Client: An arginine sits on a strand at this site, near a tryptophan. What does a binder need there? The target is Lipocalin-5 1 from hard ticks (Ixodidae), possibly just one domain of it.

Target: MFSKFPFAVAITDSDNDTIFECVTAKRAWFNMDTKRGEYIWLLRGHDGKPQKTIAFYVAEGKSPDTFLYMEGSEDAQPEIGTFYYTDYENCGVIDMPYHGGQCALWASEAGKDSLPQRCLEEFSKHCGVGTPKYSKDICSDEEIMYW

Starting 94-residue minibinder: GSSSSESKEESRERLNALFSELFEVIQRFKEGEANANEGVNPKGFVSPEEVREAIKKGEEEYKKIEGDDPESKFDKKMLKVFMRTLRKILKKMQ

Predicted complex (target, then binder):
Amino acid sequence: MFSKFPFAVAITDSDNDTIFECVTAKRAWFNMDTKRGEYIWLLRGHDGKPQKTIAFYVAEGKSPDTFLYMEGSEDAQPEIGTFYYTDYENCGVIDMPYHGGQCALWASEAGKDSLPQRCLEEFSKHCGVGTPKYSKDICSDEEIMYW
Amino acid sequence: GSSSSESKEESRERLNALFSELFEVIQRFKEGEANANEGVNPKGFVSPEEVREAIKKGEEEYKKIEGDDPESKFDKKMLKVFMRTLRKILKKMQ
């Protein structure tokens, strides 16, 4: 999965309490031989303006549908994320226990503009009712794609 | 492996296996702790001896990593965090 998604934006998630939306993730590096990499998340407020960046270190998990990750902070602890679904092109449904748990639908550059119905169906199946985190009115392409 | 190309891949595979092992010890402790709080304790117990052995394995692998490349730094950081977490768990068990 990580080799196919250099960019992702959170479309919807199961967390009603977050103050962030238009959250984007960019792959800073990924090594296919070692299966290790780093993603940078940019968290934005409800007005779409940048608030915070977070580095995530990722490694392969025990099984193909899991990954080990760690925030790049001094108090971070390793955790396991789960890929519930991906079509390796448009979207992934990912469950991470980060900040008390987040089950989210992430979309690639292509997927964010033309999201397959299967992506939404798999999100609902695994995550239940979601809270929208992406809209073109707030999440302009220039800001989420080119940071 | 008998070829000259195997040692870096072998080291990576050993570290990946160790990461999974250390994570499983941590998860079993957390599951046991949660089950005890809820009055359910069917499985997932970890002994202090297992935690000490995990810390020892982490320390031994940490000493072997000498590079300054990004992946060596990643592996050192991951092991350091695992060992810190395991030491906290051991302290709770005492």

Consultant: We can compare each variant with the parent, meaning the best design so far. All structures and binding effects here are computed, and none is measured.

Client: What do the binder substitutions F23H, F74M and M78N do?

Consultant: Together they are expected to hurt. They make position 23 in helix 1 and position 78 in helix 3 more polar, and remove a ring at 74. Neither design has a reliable pose, so contacts cannot explain the result.

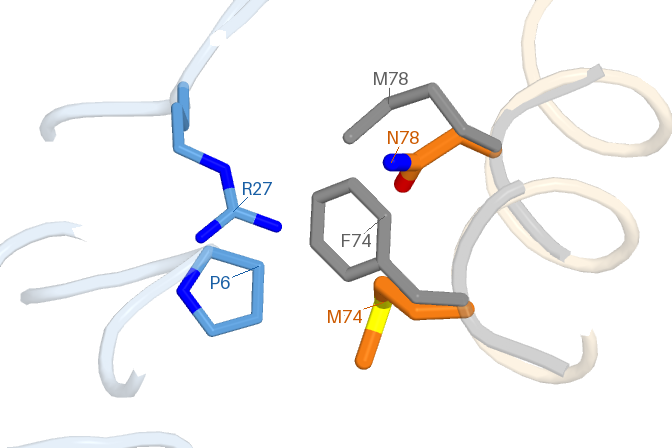
F74M and M78N near target Pro6 and Arg27, with the old binder laid onto the new pose, old side chains gray, new ones orange and target residues blue. The close-ups each come from a single predicted structure, whose polar contacts are dashed; the text counts only contacts that most of the models share.

Client: And F19Y, E71L and D75Q?

Consultant: This variant is also expected to hurt. Helix 1 gains a hydroxyl and helix 3 loses two acids, but the placement remains too uncertain to interpret.

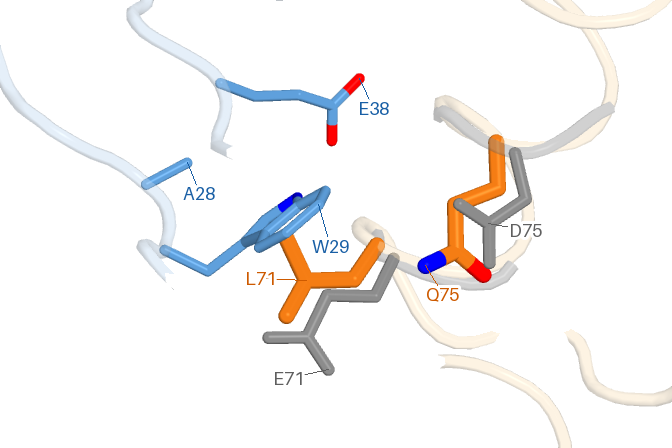
E71L and D75Q near target Ala28, Trp29 and Glu38, with the old binder laid onto the new pose.

Client: What about F82M alone?

Consultant: Little change is expected. A flexible side chain replaces a ring in helix 3, and the pose is still unsettled.

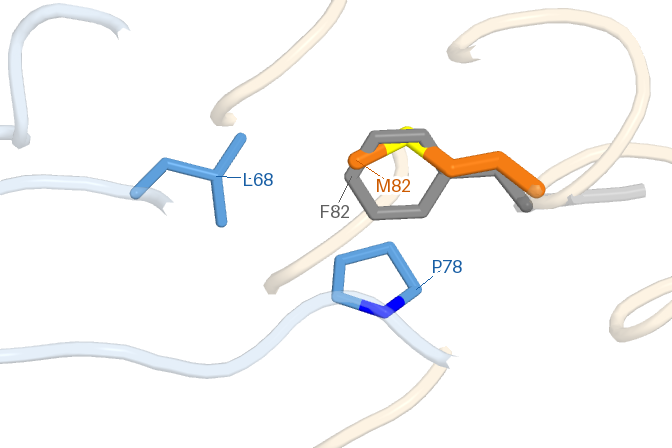
F82M with target Leu68 and Pro78.

Client: How does S20L fare?

Consultant: It is expected to help greatly, and this variant becomes the parent. With serine there is no dependable pose, whereas leucine rests against target Gly61 and Lys62. Its longer, nonpolar side chain probably covers this loop and helps seat helix 1.

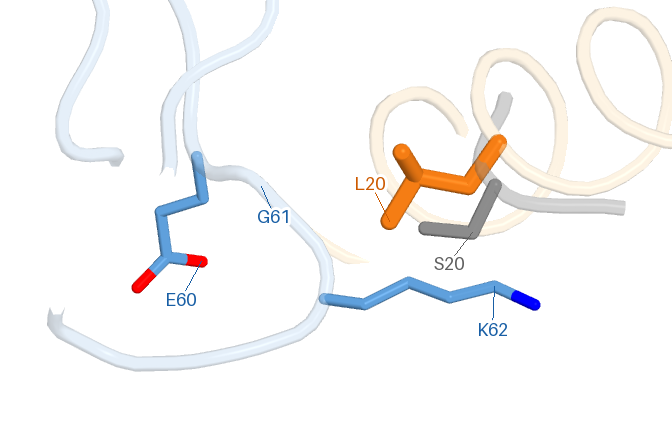
S20L with target Glu60, Gly61 and Lys62.

Client: Suppose we combine N16L, L20T and F74Y?

Consultant: That is expected to hurt badly, and the pose becomes unreliable. In the parent, binder Asn16 hydrogen-bonds to target Arg36 and the Thr34 backbone, which a leucine side chain cannot do. Threonine shortens position 20. Tyrosine adds a hydroxyl where binder Phe74 nestles against target Trp29, Arg36, Tyr57 and Val58. Any of these could be responsible.

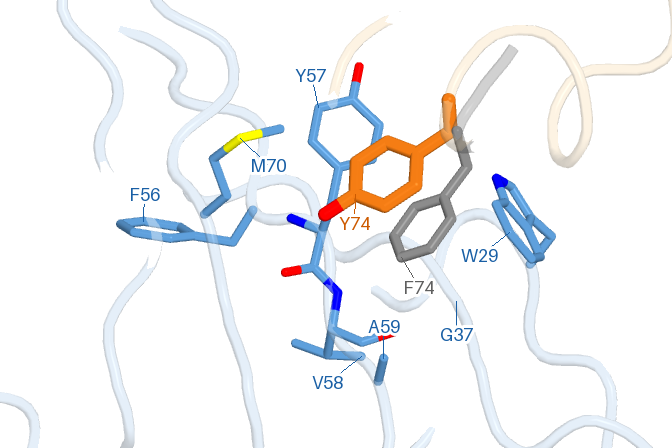
F74Y, with the variant laid onto the earlier pose, near target Trp29, Gly37, Phe56, Tyr57, Val58, Ala59 and Met70.

Client: And E9P, L15E and L20K, all in helix 1?

Consultant: The expected effect is about neutral. Lysine keeps leucine's contacts with target Gly61 and Lys62 and adds a salt bridge to Glu60, suggesting that reach matters at position 20. Proline gives up binder Glu9's contacts with target Asp33 and Thr34, while position 15 only grazes Arg36 either way. Binder Pro70 and Glu71 also leave target Trp29, so gains and losses may cancel.

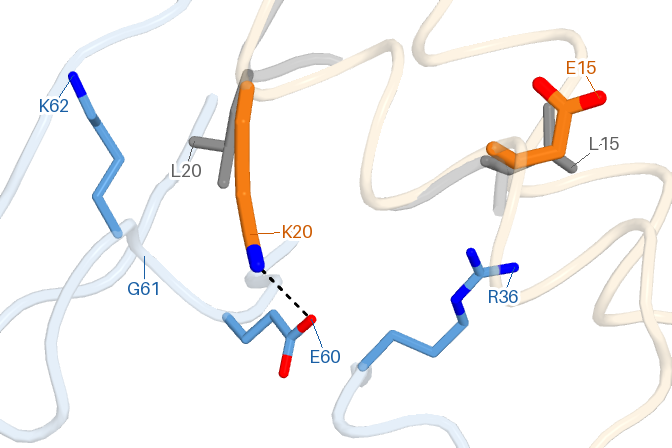
L20K and L15E with target Arg36, Glu60, Gly61 and Lys62.

Client: What does reversing a charge with K57E do?

Consultant: It is expected to make little difference. Neither side chain at this helix 2 position makes lasting contact with the target.

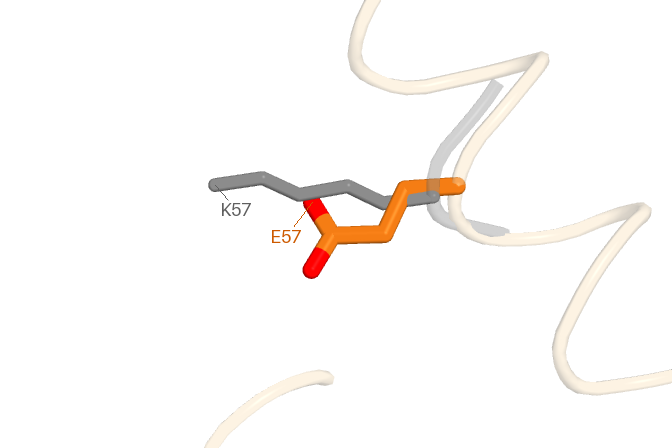
K57E, with no target residue close enough to draw.

Client: What about E9L?

Consultant: This one is expected to help, and it is carried forward. Binder Glu9 lies against target Asp33 and Thr34, putting two acids close together. Leucine keeps the packing without that repulsion, which plausibly explains the gain. Proline also removed the charge, but lost the packing and came with other substitutions.

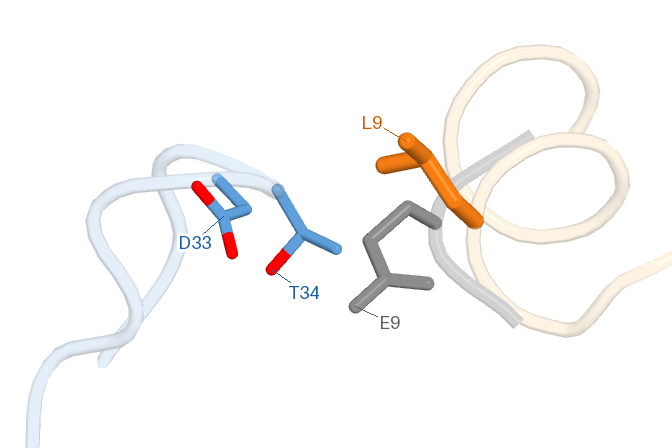
E9L with target Asp33 and Thr34.

Client: How about L20E, E24R and D75E?

Consultant: They are expected to hurt severely, leaving no trustworthy pose. Position 20 brings an acid near target Glu60. Binder Glu24 loses its salt bridge to target Lys62 and becomes positive itself. Binder Asp75, which pairs with target Arg36, grows longer. Repulsion is a reasonable suspect, though no substitution is isolated.

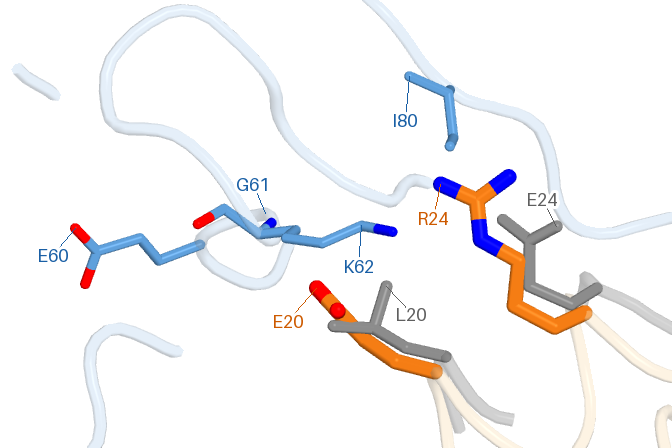
L20E and E24R with target Glu60, Gly61, Lys62 and Ile80.

Client: And N16Q?

Consultant: Expect it to hurt. In this parent, binder Asn16 hydrogen-bonds to target Arg36, Glu60 and the Thr34 backbone. Glutamine bonds only to the Glu60 backbone. The amide is the same, so the extra methylene probably pushes it out of position.

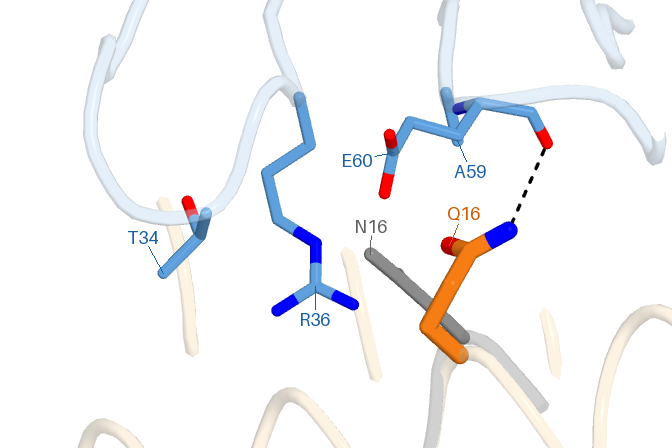
N16Q with target Thr34, Arg36, Ala59 and Glu60.

Client: What happens with E71H?

Consultant: It is expected to hurt a great deal. Binder Glu71, in helix 3, lies against target Trp29, hydrogen-bonds to Asn31 and Thr34, and forms a salt bridge with Arg36. Histidine keeps the packing and the Thr34 bond but loses the Asn31 bond and the bridge. Binder Arg12 and Asn16 lose contacts too, so the acid appears to organize this patch.

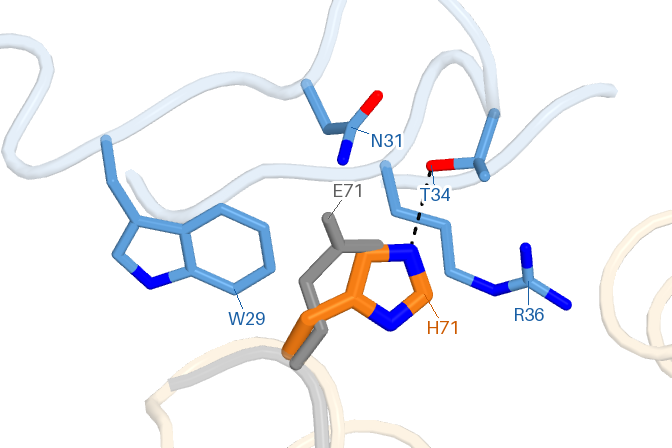
E71H with target Trp29, Asn31, Thr34 and Arg36.

Client: And L22F?

Consultant: No real change is expected. This helix 1 position has no persistent target contact with either side chain, and the parent stays.

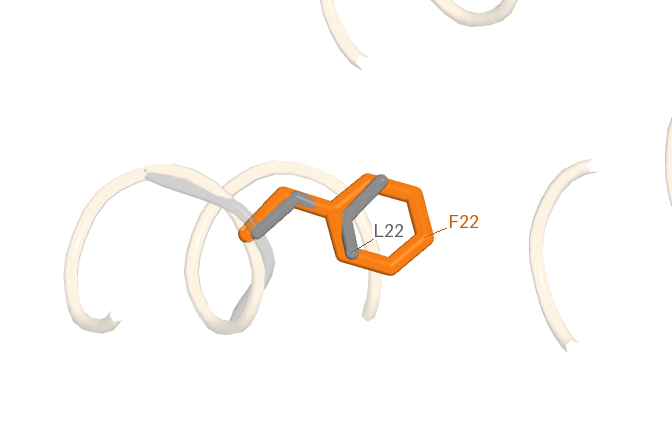
L22F, with no target residue near enough to draw.

Client: What about shortening an acid with E24D?

Consultant: Predicted binding stays about level, so Glu24 is retained. Aspartate loses the packing against target Lys62 but keeps the salt bridge, suggesting that charge matters more than length here.

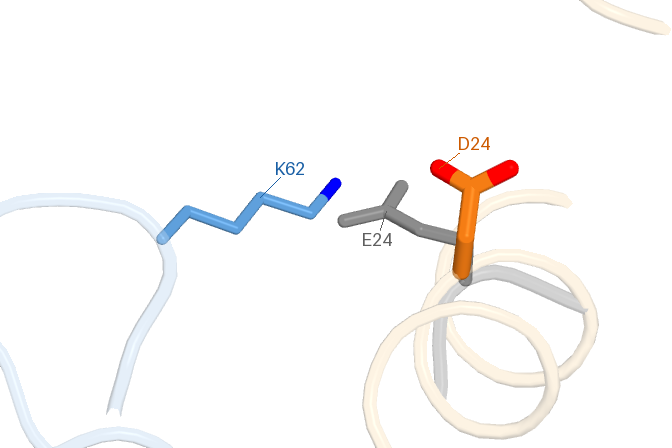
E24D with target Lys62.

Client: How does R84F do?

Consultant: It is expected neither to help nor to hurt appreciably. Binder Arg84, in helix 3, hydrogen-bonds to the backbone of target Glu74, while phenylalanine makes no stable contact. That bond seems dispensable, though the parent keeps it.

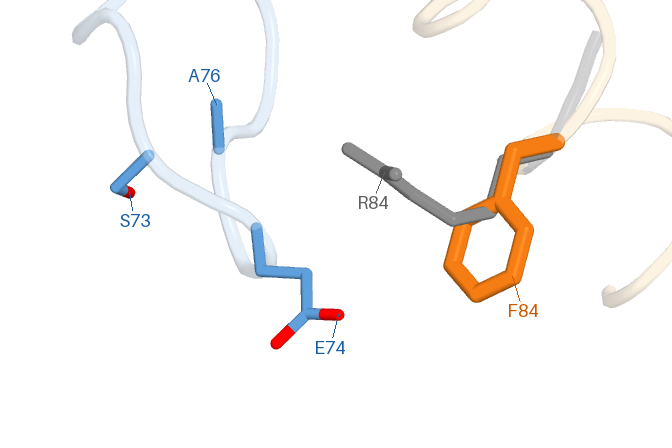
R84F with target Ser73, Glu74 and Ala76.

Client: And R12Y, E24K and T85A together?

Consultant: The combination is expected to hurt heavily. Tyrosine still lies against target Thr34 and Arg36 and gains a hydrogen bond to Glu60, but binder Arg12's backbone hydrogen bond with Arg36 disappears. Binder Lys24 puts a positive charge beside target Lys62, and alanine loses threonine's faint touch on target Pro78. Binder Asn16 also loses its bonds to Thr34 and Arg36. The blame cannot be apportioned.

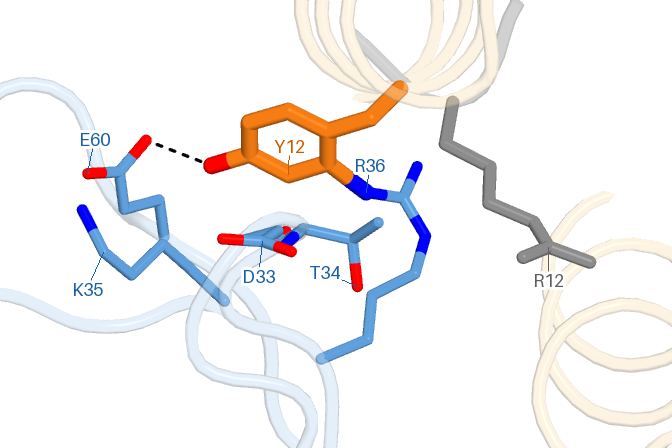
R12Y with target Asp33, Thr34, Lys35, Arg36 and Glu60.

Client: What of E13K, P70L and T85Q?

Consultant: These are expected to help, and all three enter the parent. In helix 1, Lys13 brushes target Asp33, where glutamate had no regular contact. In helix 3, Leu70 lies against target Trp29 as proline did, while Gln85 trades a faint touch on target Pro78 for a hydrogen bond to the Ala76 backbone. Better charge matching, a more helix-friendly residue and longer reach could each contribute.

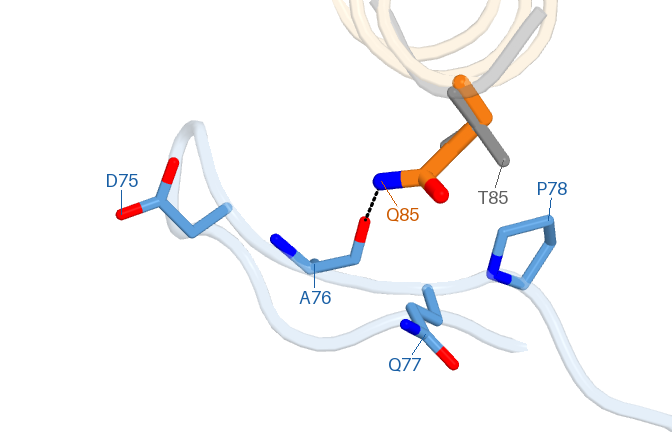
T85Q with target Asp75, Ala76, Gln77 and Pro78.

Client: And L9I, F19R and E71I?

Consultant: They are expected to hurt sharply, and no convincing pose remains. Isoleucine changes the shape facing target Asp33 and Thr34. Arginine puts a charge where binder Phe19 meets target Leu68. Ile71 cannot make glutamate's hydrogen bonds or salt bridge, a loss that fits the histidine result, though it is not isolated here.

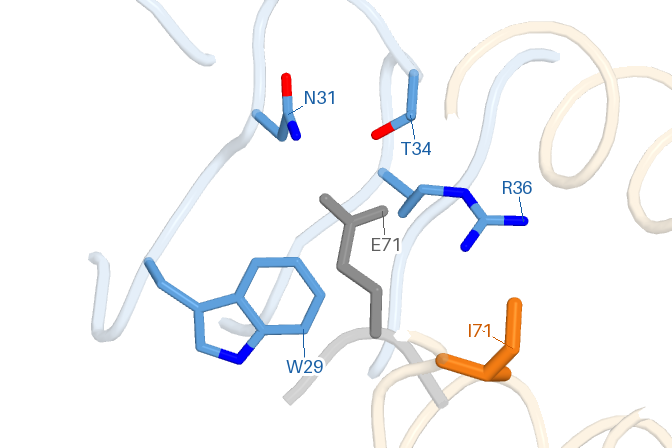
E71I, with the variant laid onto the earlier pose, near target Trp29, Asn31, Thr34 and Arg36.

Client: Which design comes out best overall?

Consultant: The one carrying S20L, E9L, E13K, P70L and T85Q. It is predicted to bind far better than the start, with a confidently modelled interface.

Its sequence: GSSSSESKLESRKRLNALFLELFEVIQRFKEGEANANEGVNPKGFVSPEEVREAIKKGEEEYKKIEGDDLESKFDKKMLKVFMRQLRKILKKMQ

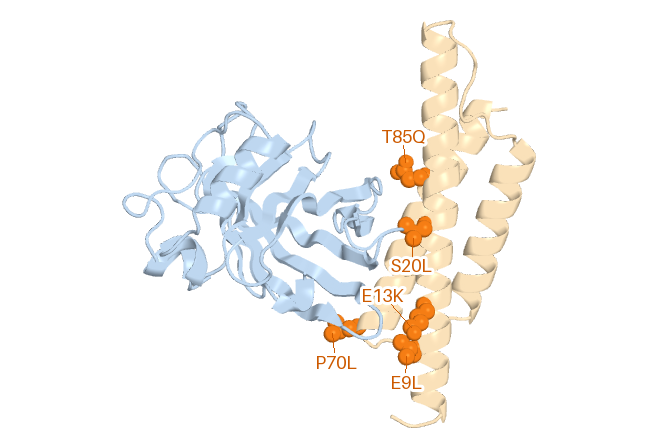
The final complex, with the target pale blue, the binder pale orange and side chains that differ from the start as orange spheres.

Client: So what does this target want from a binder?

Consultant: The predictions favor a precise polar fit around target Arg36. Binder Glu71 and Asn16 have the clearest support, since single substitutions at either are expected to hurt, and Arg12 and Asp75 also engage that arginine. Along helix 1, they favor leucine at 9 against target Asp33 and Thr34, a long side chain such as leucine at 20 over Gly61 and Lys62, and an acid at 24 for Lys62.

The modelled interface also has nonpolar packing, less directly tested. Binder Leu70 and Phe74 meet target Trp29, while binder Phe19, Phe23, Met78, Val81 and Phe82 cover the patch around target Leu68, Met70 and Pro78. Binder Gln85 adds a backbone hydrogen bond at the edge, and positions 22, 57 and 84 appear tolerant.

The predictions argue against removing the acid at 71, lengthening Asn16 or leaving serine at 20. More tentatively, they disfavor acids facing target Asp33 or Glu60, and positive charge at 24 beside target Lys62.